Nanobody mutations against Ac120

The target was Ac120 from an unclassified Alphabaculovirus, possibly a single domain of the protein.

Target sequence: MNRSVERKEAVYLAQTFEAIGYISRAIECYTMAINFSSDANHNDIEMYKQKILDLRAKKMGESKKQQRNLNSFVLIR

Starting nanobody, numbered sequentially along the chain: QVQLVESGGGLVQAGGSLRLSCAASRSDFRVLLMGWYRQAPGKQRELVADIFNYGYTDYADSVKGRFTIARDNAKNTAYLQMNSLKPEDTAVYYCNAVVRRGGIQLLWGQGTQVTVSS

Modelled complex:
């Protein structure tokens, strides 16, 4: 089933969370984008999978360092 | 304009249960995601649980099987059921919501104290 509106929304959220450093949420949102995709979205699905792999690698390399950055987002409007 | 109203914290003995709630003060926009973070003294704030508007949920490994997040879309309210509480669950719990009103806005609650005694 093609859920194009939901897929595009999930991608927008993923990009937003990636930009502000919420790596775990960004991964969750790209996963949802895949779940809302169909066979017609094959190239997009591969891009989402690659983003997830890249984000997982980033989280692993930054986990010790990035815990403190979550506190800075309390004031985001 | 939009605020998150949190409730449900308190003091409880180890093994006990608490239920947190978090409600958006208005309903004129779309709530895409609600969840909880927690922060113990001297520790970093960590993600506890998320629930997305399409029913997807995720949990920190430390709470899987003990905590359950649920959502009442009619009330724009999320609930965190916390069972089998341990002293290490002691923290301030902050509700976080991601809303769409034109653009994306991140909203934080004021925080609610959960204290689990032995």
């Amino acid at each position: 089933m093609n859920r194009s509106v939901e897929r595009k929304e999930a991608v927008y959220l993923a990009q937003t969370f990636e930009a502000i450093g919420y790596i775990s949420r960004a991964i969750e949102c790209y996963t949802m984008a895949i779940n809302f995709s169909s066979d017609a979205n094959h190239n997009d699905i591969e891009m989402y999978k690659q983003k997830i792999l890249d984000l997982r690698a980033k989280k692993m390399g930054e986990s010790k360092k990035q815990q403190r950055n979550l506190n800075s987002f309390v004031l985001i409007r | 304009q939009v605020q998150l109203v949190e409730s449900g914290g308190g003091l409880v003995q180890a093994g006990g249960s608490l239920r947190l709630s978090c409600a958006a003060s208005r309903s004129d926009f779309r709530v895409l995601l609600m969840g909880w973070y927690r922060q113990a003294p001297g520790k970093q704030r960590e993600l506890v649980a998320d629930i997305f508007n399409y029913g997807y949920t995720d949990y920190a490994d430390s709470v899987k099987g003990r905590f359950t997040i649920a959502r009442d879309n009619a009330k724009n309210t999320a609930y965190l059921q916390m069972n089998s509480l341990k002293p290490e669950d002691t923290a301030v719990y902050y509700c976080n919501a991601v809303v769409r009103r034109g653009g994306i806005q991140l909203l934080w609650g004021q925080g609610t104290q959960v204290t689990v005694s032995s």

All structures and outcomes described here were computed, not measured in a laboratory.

Round 1. Y54W replaced a CDR2 tyrosine that lay against target E6, M32 and F36. Introducing it gave a predicted improvement in binding, and it was kept. In a shifted pose, tryptophan retained those contacts and also reached target E9, A10 and L13, while binder R30 and L33 gained packing against target E9 and L13, respectively. The larger ring probably covered more of this largely nonpolar patch.

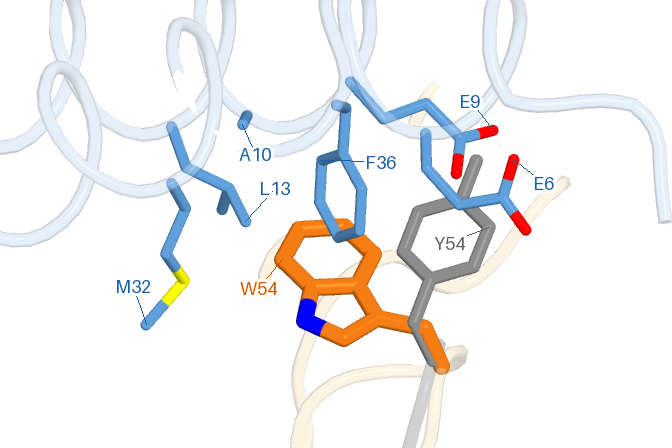
Y54W near target E6, E9, A10, L13, M32 and F36, with the old binder overlaid on the new pose (old side chain gray, new orange, target residues blue). These views use one predicted model apiece and draw its polar contacts as dashes; the text goes by what most predictions agree on, which may be fewer bonds.

Round 2. L106E put a negative charge in place of a CDR3 leucine that had no consistent target contact. The mutation probably impaired binding severely, according to the prediction, and was dropped. The variant could not be placed reliably on the target, and the leucine's contacts offered no explanation.

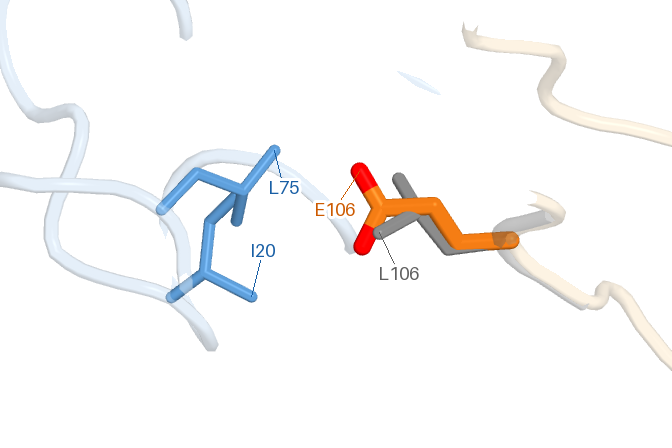
L106E near target I20 and L75, with the variant overlaid on the earlier design's pose.

Round 3. L32S shortened a CDR1 side chain that rested against target E9 and L13. Predicted affinity diminished versus the best design so far, so leucine stayed. Serine kept both contacts and hydrogen-bonded to E9. Binder R100 gained a salt bridge to target E9, and the backbone of binder V99 and G103 formed hydrogen bonds with target Y12. These polar gains apparently did not make up for the smaller nonpolar surface beside L13.

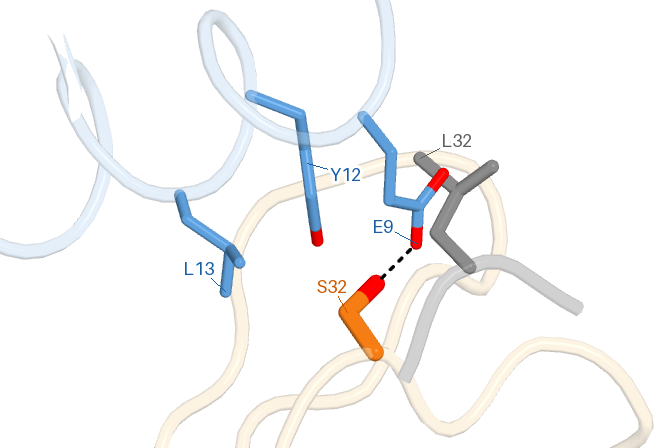
L32S with target E9, Y12 and L13.

Round 4. D58E lengthened a CDR2 aspartate that formed a salt bridge with target R25 and sat near the like charge of target E28. The computed effect on binding, judged against the best design so far, was a reduction, and the mutation was discarded. Glutamate had the same two interactions, so the contacts did not explain the loss. The longer side chain may have fitted less well between the two charges.

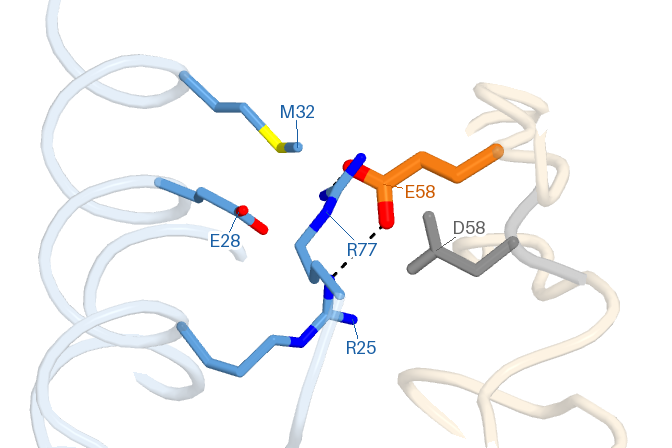
D58E with target R25, E28, M32 and R77.

Round 5. N53S changed a CDR2 asparagine that hydrogen-bonded to target E9. The binder ended up binding better in the prediction, and S53 was carried forward alongside W54. Serine preserved the hydrogen bond, and binder L32 gained contact with target Y12. A smaller hydrogen-bond donor may have let the neighboring loops settle more closely against the target helix.

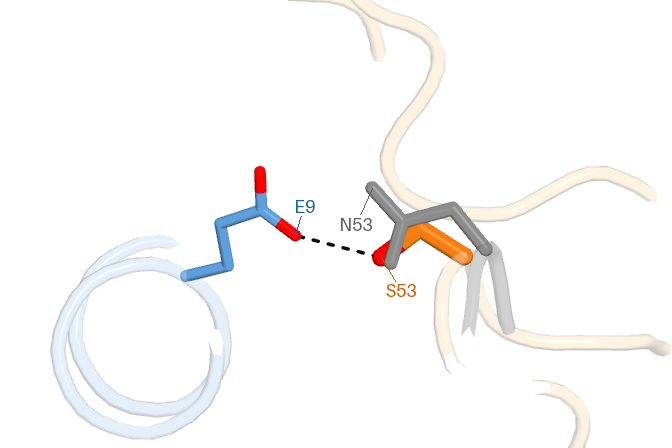
N53S beside target E9, with the old binder overlaid on the new pose.

Round 6. F52Y added a hydroxyl to a CDR2 ring that touched target L13, C29 and M32. Relative to the best design so far, the variant was predicted to be a roughly equivalent binder, and it was not adopted. Tyrosine kept L13 and M32 and hydrogen-bonded to target R25, but the C29 contact disappeared, as did the salt bridge from binder D58 to R25. The gain and losses plausibly canceled.

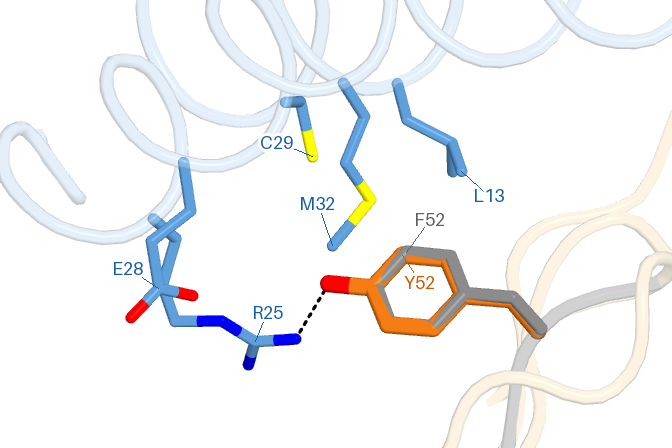
F52Y with target L13, R25, E28, C29 and M32.

Round 7. L32F/W54S/Q105Y altered all three CDRs. Binder L32 had touched target E9, Y12 and L13, and W54 had covered target E6, E9, A10, L13, M32 and F36, whereas Q105 had no lasting contact. Introducing the set brought a steep decline in predicted binding, and it was rejected. No dependable pose emerged. Loss of the tryptophan's broad surface may have contributed, but no single mutation could be blamed.

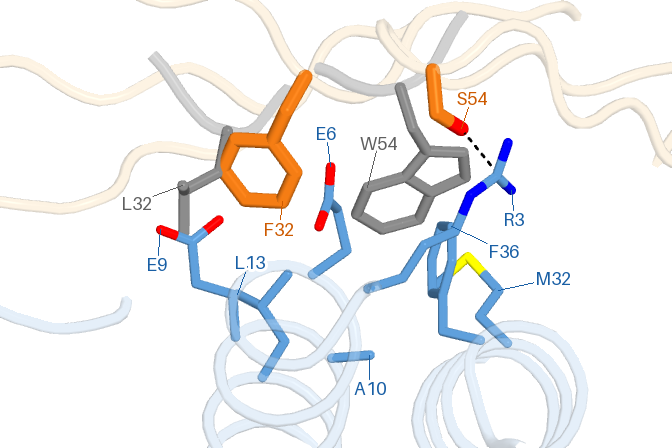
W54S and L32F with target R3, E6, E9, A10, L13, M32 and F36.

Round 8. D58I removed the binder charge that lay between target R25 and E28. The mutation was predicted to impair binding greatly, and aspartate was retained. Isoleucine leaned against E28 without a salt bridge to R25, the pose moved, and binder L32 lost target Y12. A branched, nonpolar side chain probably suited these charged surroundings poorly, even though it relieved the repulsion from E28.

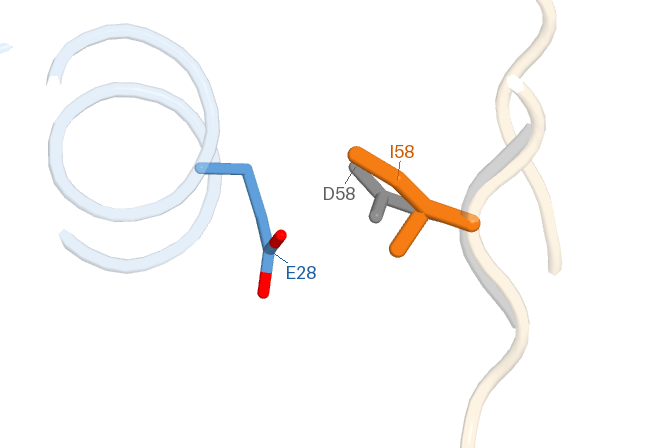
D58I beside target E28, with the old binder overlaid on the new pose.

Round 9. W54T put a small polar residue in place of the binder ring spanning target E6, E9, A10, L13, M32 and F36. Computed affinity fell far below that of the best design so far, which stood. The prediction found no reliable binding position. With the rest of this design unchanged, threonine apparently could not replace the tryptophan's packing.

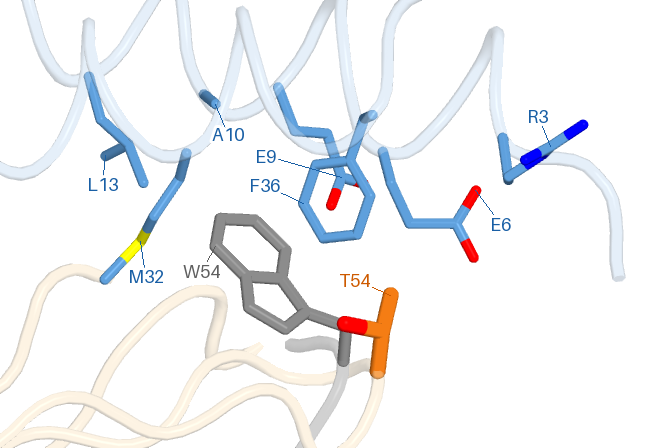
W54T with target R3, E6, E9, A10, L13, M32 and F36.

Round 10. D50Y replaced a CDR2 aspartate that formed a salt bridge with target R25. The modelled effect on binding was a large reduction, and the mutation was set aside. Tyrosine still lay against R25 but offered no countercharge, which suggested that this arginine needed an acidic partner more than added bulk.

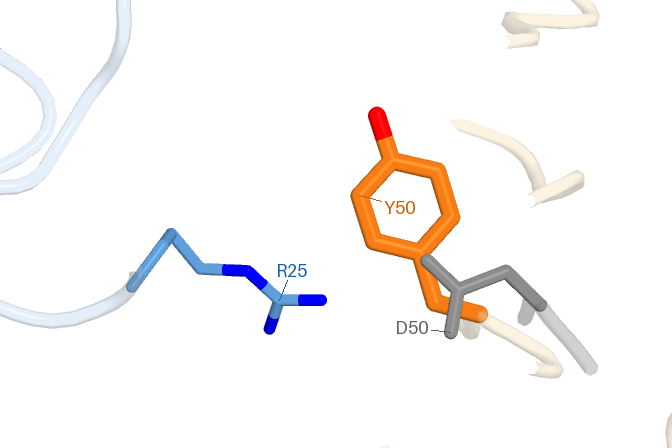
D50Y beside target R25.

Round 11. F52Y/W54T/L106E combined mutations previously tried singly. Binder F52 had touched target L13, C29 and M32, W54 had covered the patch including target M32 and F36, and L106 had only grazed target T16 and I20. With this set, the binder ended up with better predicted binding, and all three mutations joined S53 in the best design so far. In a shifted pose, Y52 contacted target L13, F17, C29 and M32 and hydrogen-bonded to target R25 and E28. T54 met target E9, A10, M32 and F36, and E106 hydrogen-bonded to target Y22. Binder R30 and R100 gained contacts with target Y12, and binder L33 traded target L13 for R25, while binder L32 lost target E9 and Y12. None of the mutations had helped alone, so the gain belonged to the combination. The smaller residue at 54 may have allowed a pose in which Y52 and E106 both found polar partners.

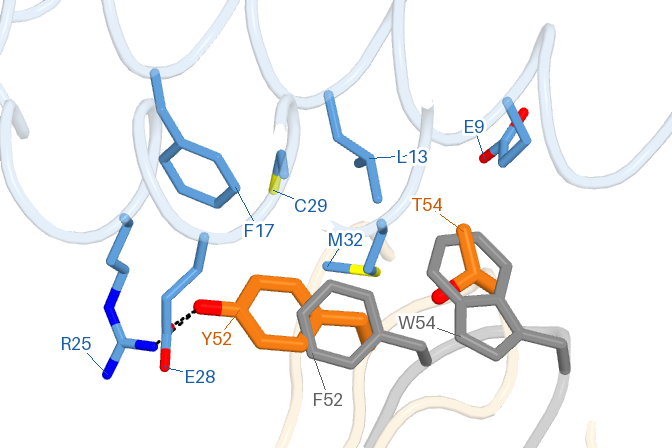
W54T and F52Y with target E9, L13, F17, R25, E28, C29 and M32.

Round 12. L32K/Y56L/D58Q changed a CDR1 leucine touching target L13, a CDR2 tyrosine touching target M32, and the aspartate near target E28. Relative to the best design so far, the set made a much poorer binder in the prediction and was not kept. No trustworthy pose was obtained. Placing a charge beside the nonpolar L13 was one possible cause, but the individual effects could not be separated.

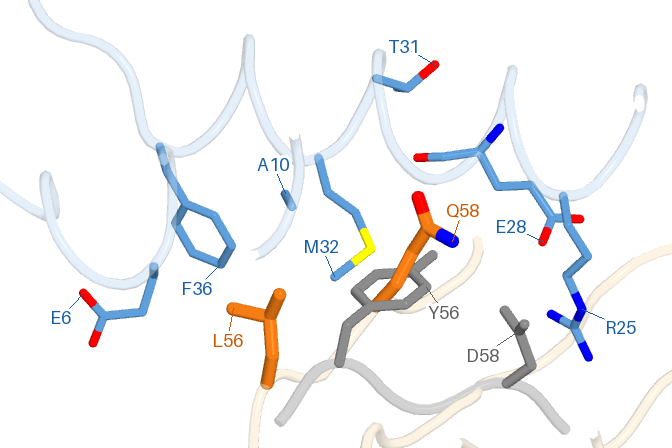
Y56L and D58Q with target E6, A10, R25, E28, T31, M32 and F36.

Round 13. R101G removed a CDR3 side chain that had no persistent target contact. Introducing it produced essentially no shift in predicted binding, and arginine remained. Glycine likewise stayed clear of the target, although binder L32 gained target Y12 and binder Y52 and Y56 gained packing against target E28. The side chain at 101 probably contributed little to the interface.

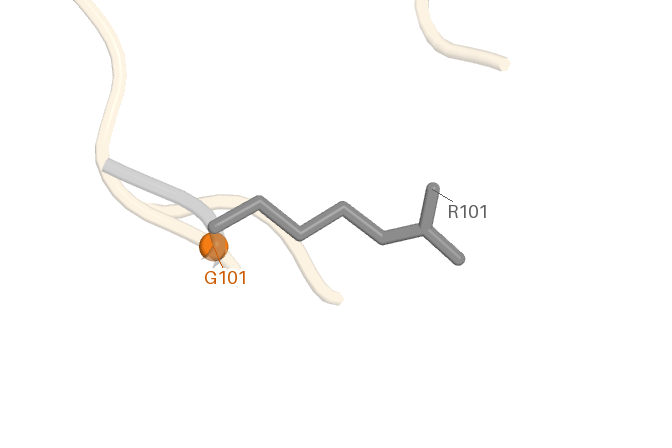
R101G, with no target residue close enough to be drawn.

Round 14. I104Y enlarged a CDR3 residue that sat against target T16 and I20. By the prediction, the mutation probably impaired binding, and it was discarded. Tyrosine kept I20 but lost T16. The long, flat ring may have fitted this spot less well than a compact aliphatic side chain.

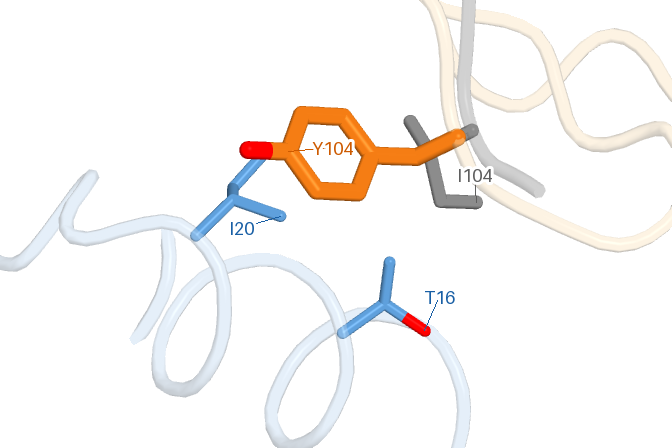
I104Y with target T16 and I20.

Round 15. R30N replaced a CDR1 arginine that formed a salt bridge with target E9 and lay against target Y12. Predicted affinity dropped relative to the best design so far, so arginine was kept. Asparagine made no stable target contact, probably because it lacked both the reach and the positive charge.

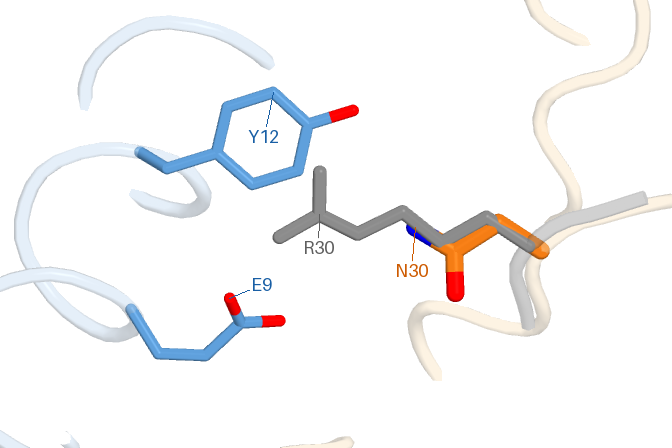
R30N with target E9 and Y12.

Round 16. I104V trimmed the binder isoleucine that touched target T16 and I20. The computed effect on binding was about neutral, and the mutation was not adopted. Valine kept only I20, while binder Y52 and Y56 gained packing against target E28. Because valine and tyrosine both lost T16, the penalty in round 14 more likely reflected the ring's size or shape than that missing contact.

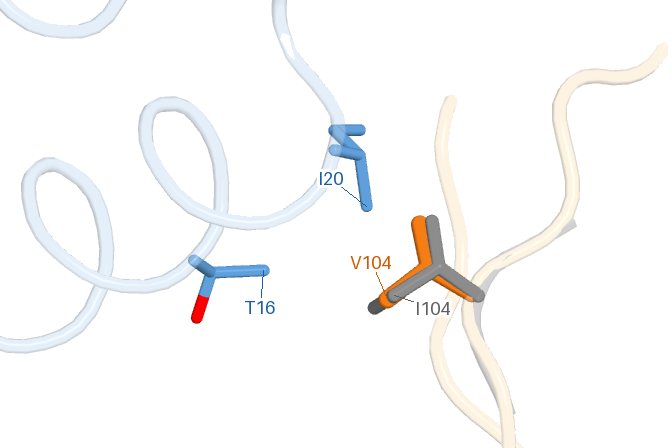
I104V with target T16 and I20.

The best design overall came from round 11 and differed from the start by F52Y/N53S/Y54T/L106E. It was predicted to bind far better than the starting nanobody, with a confidently modelled interface.

Final sequence: QVQLVESGGGLVQAGGSLRLSCAASRSDFRVLLMGWYRQAPGKQRELVADIYSTGYTDYADSVKGRFTIARDNAKNTAYLQMNSLKPEDTAVYYCNAVVRRGGIQELWGQGTQVTVSS

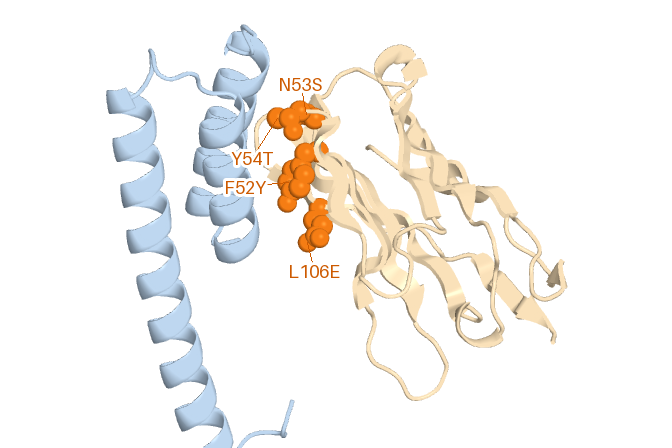
The whole final complex, with the target in pale blue, the binder in pale orange and side chains that differ from the start as orange spheres.

Taken together, the predictions favored nonpolar packing on the target's helices, flanked by matched charges and hydrogen bonds. Binder Y52 lay at the center, its ring against target L13, F17, C29 and M32 and its hydroxyl near target R25 and E28. Binder L32, L33, Y56 and V98 extended that packing, and a compact aliphatic residue at 104, isoleucine or valine, suited target I20. Target E9 favored a long, positive side chain at binder position 30 and a small hydrogen-bond donor at 53. Target R25 favored aspartate at binder position 50, supported by a hydrogen bond from framework Y37. Aspartate was also preferred at 58, although its salt bridge was absent from the final pose.

The predictions argued against shrinking binder L32 to serine, shortening R30 to asparagine, placing tyrosine at 50 or 104, and putting glutamate or isoleucine at 58. Binder positions 52, 54 and 106 were best treated as a set: tryptophan at 54 suited the earlier pose, whereas T54 and E106, each strongly unfavorable alone, were favored when introduced together with Y52.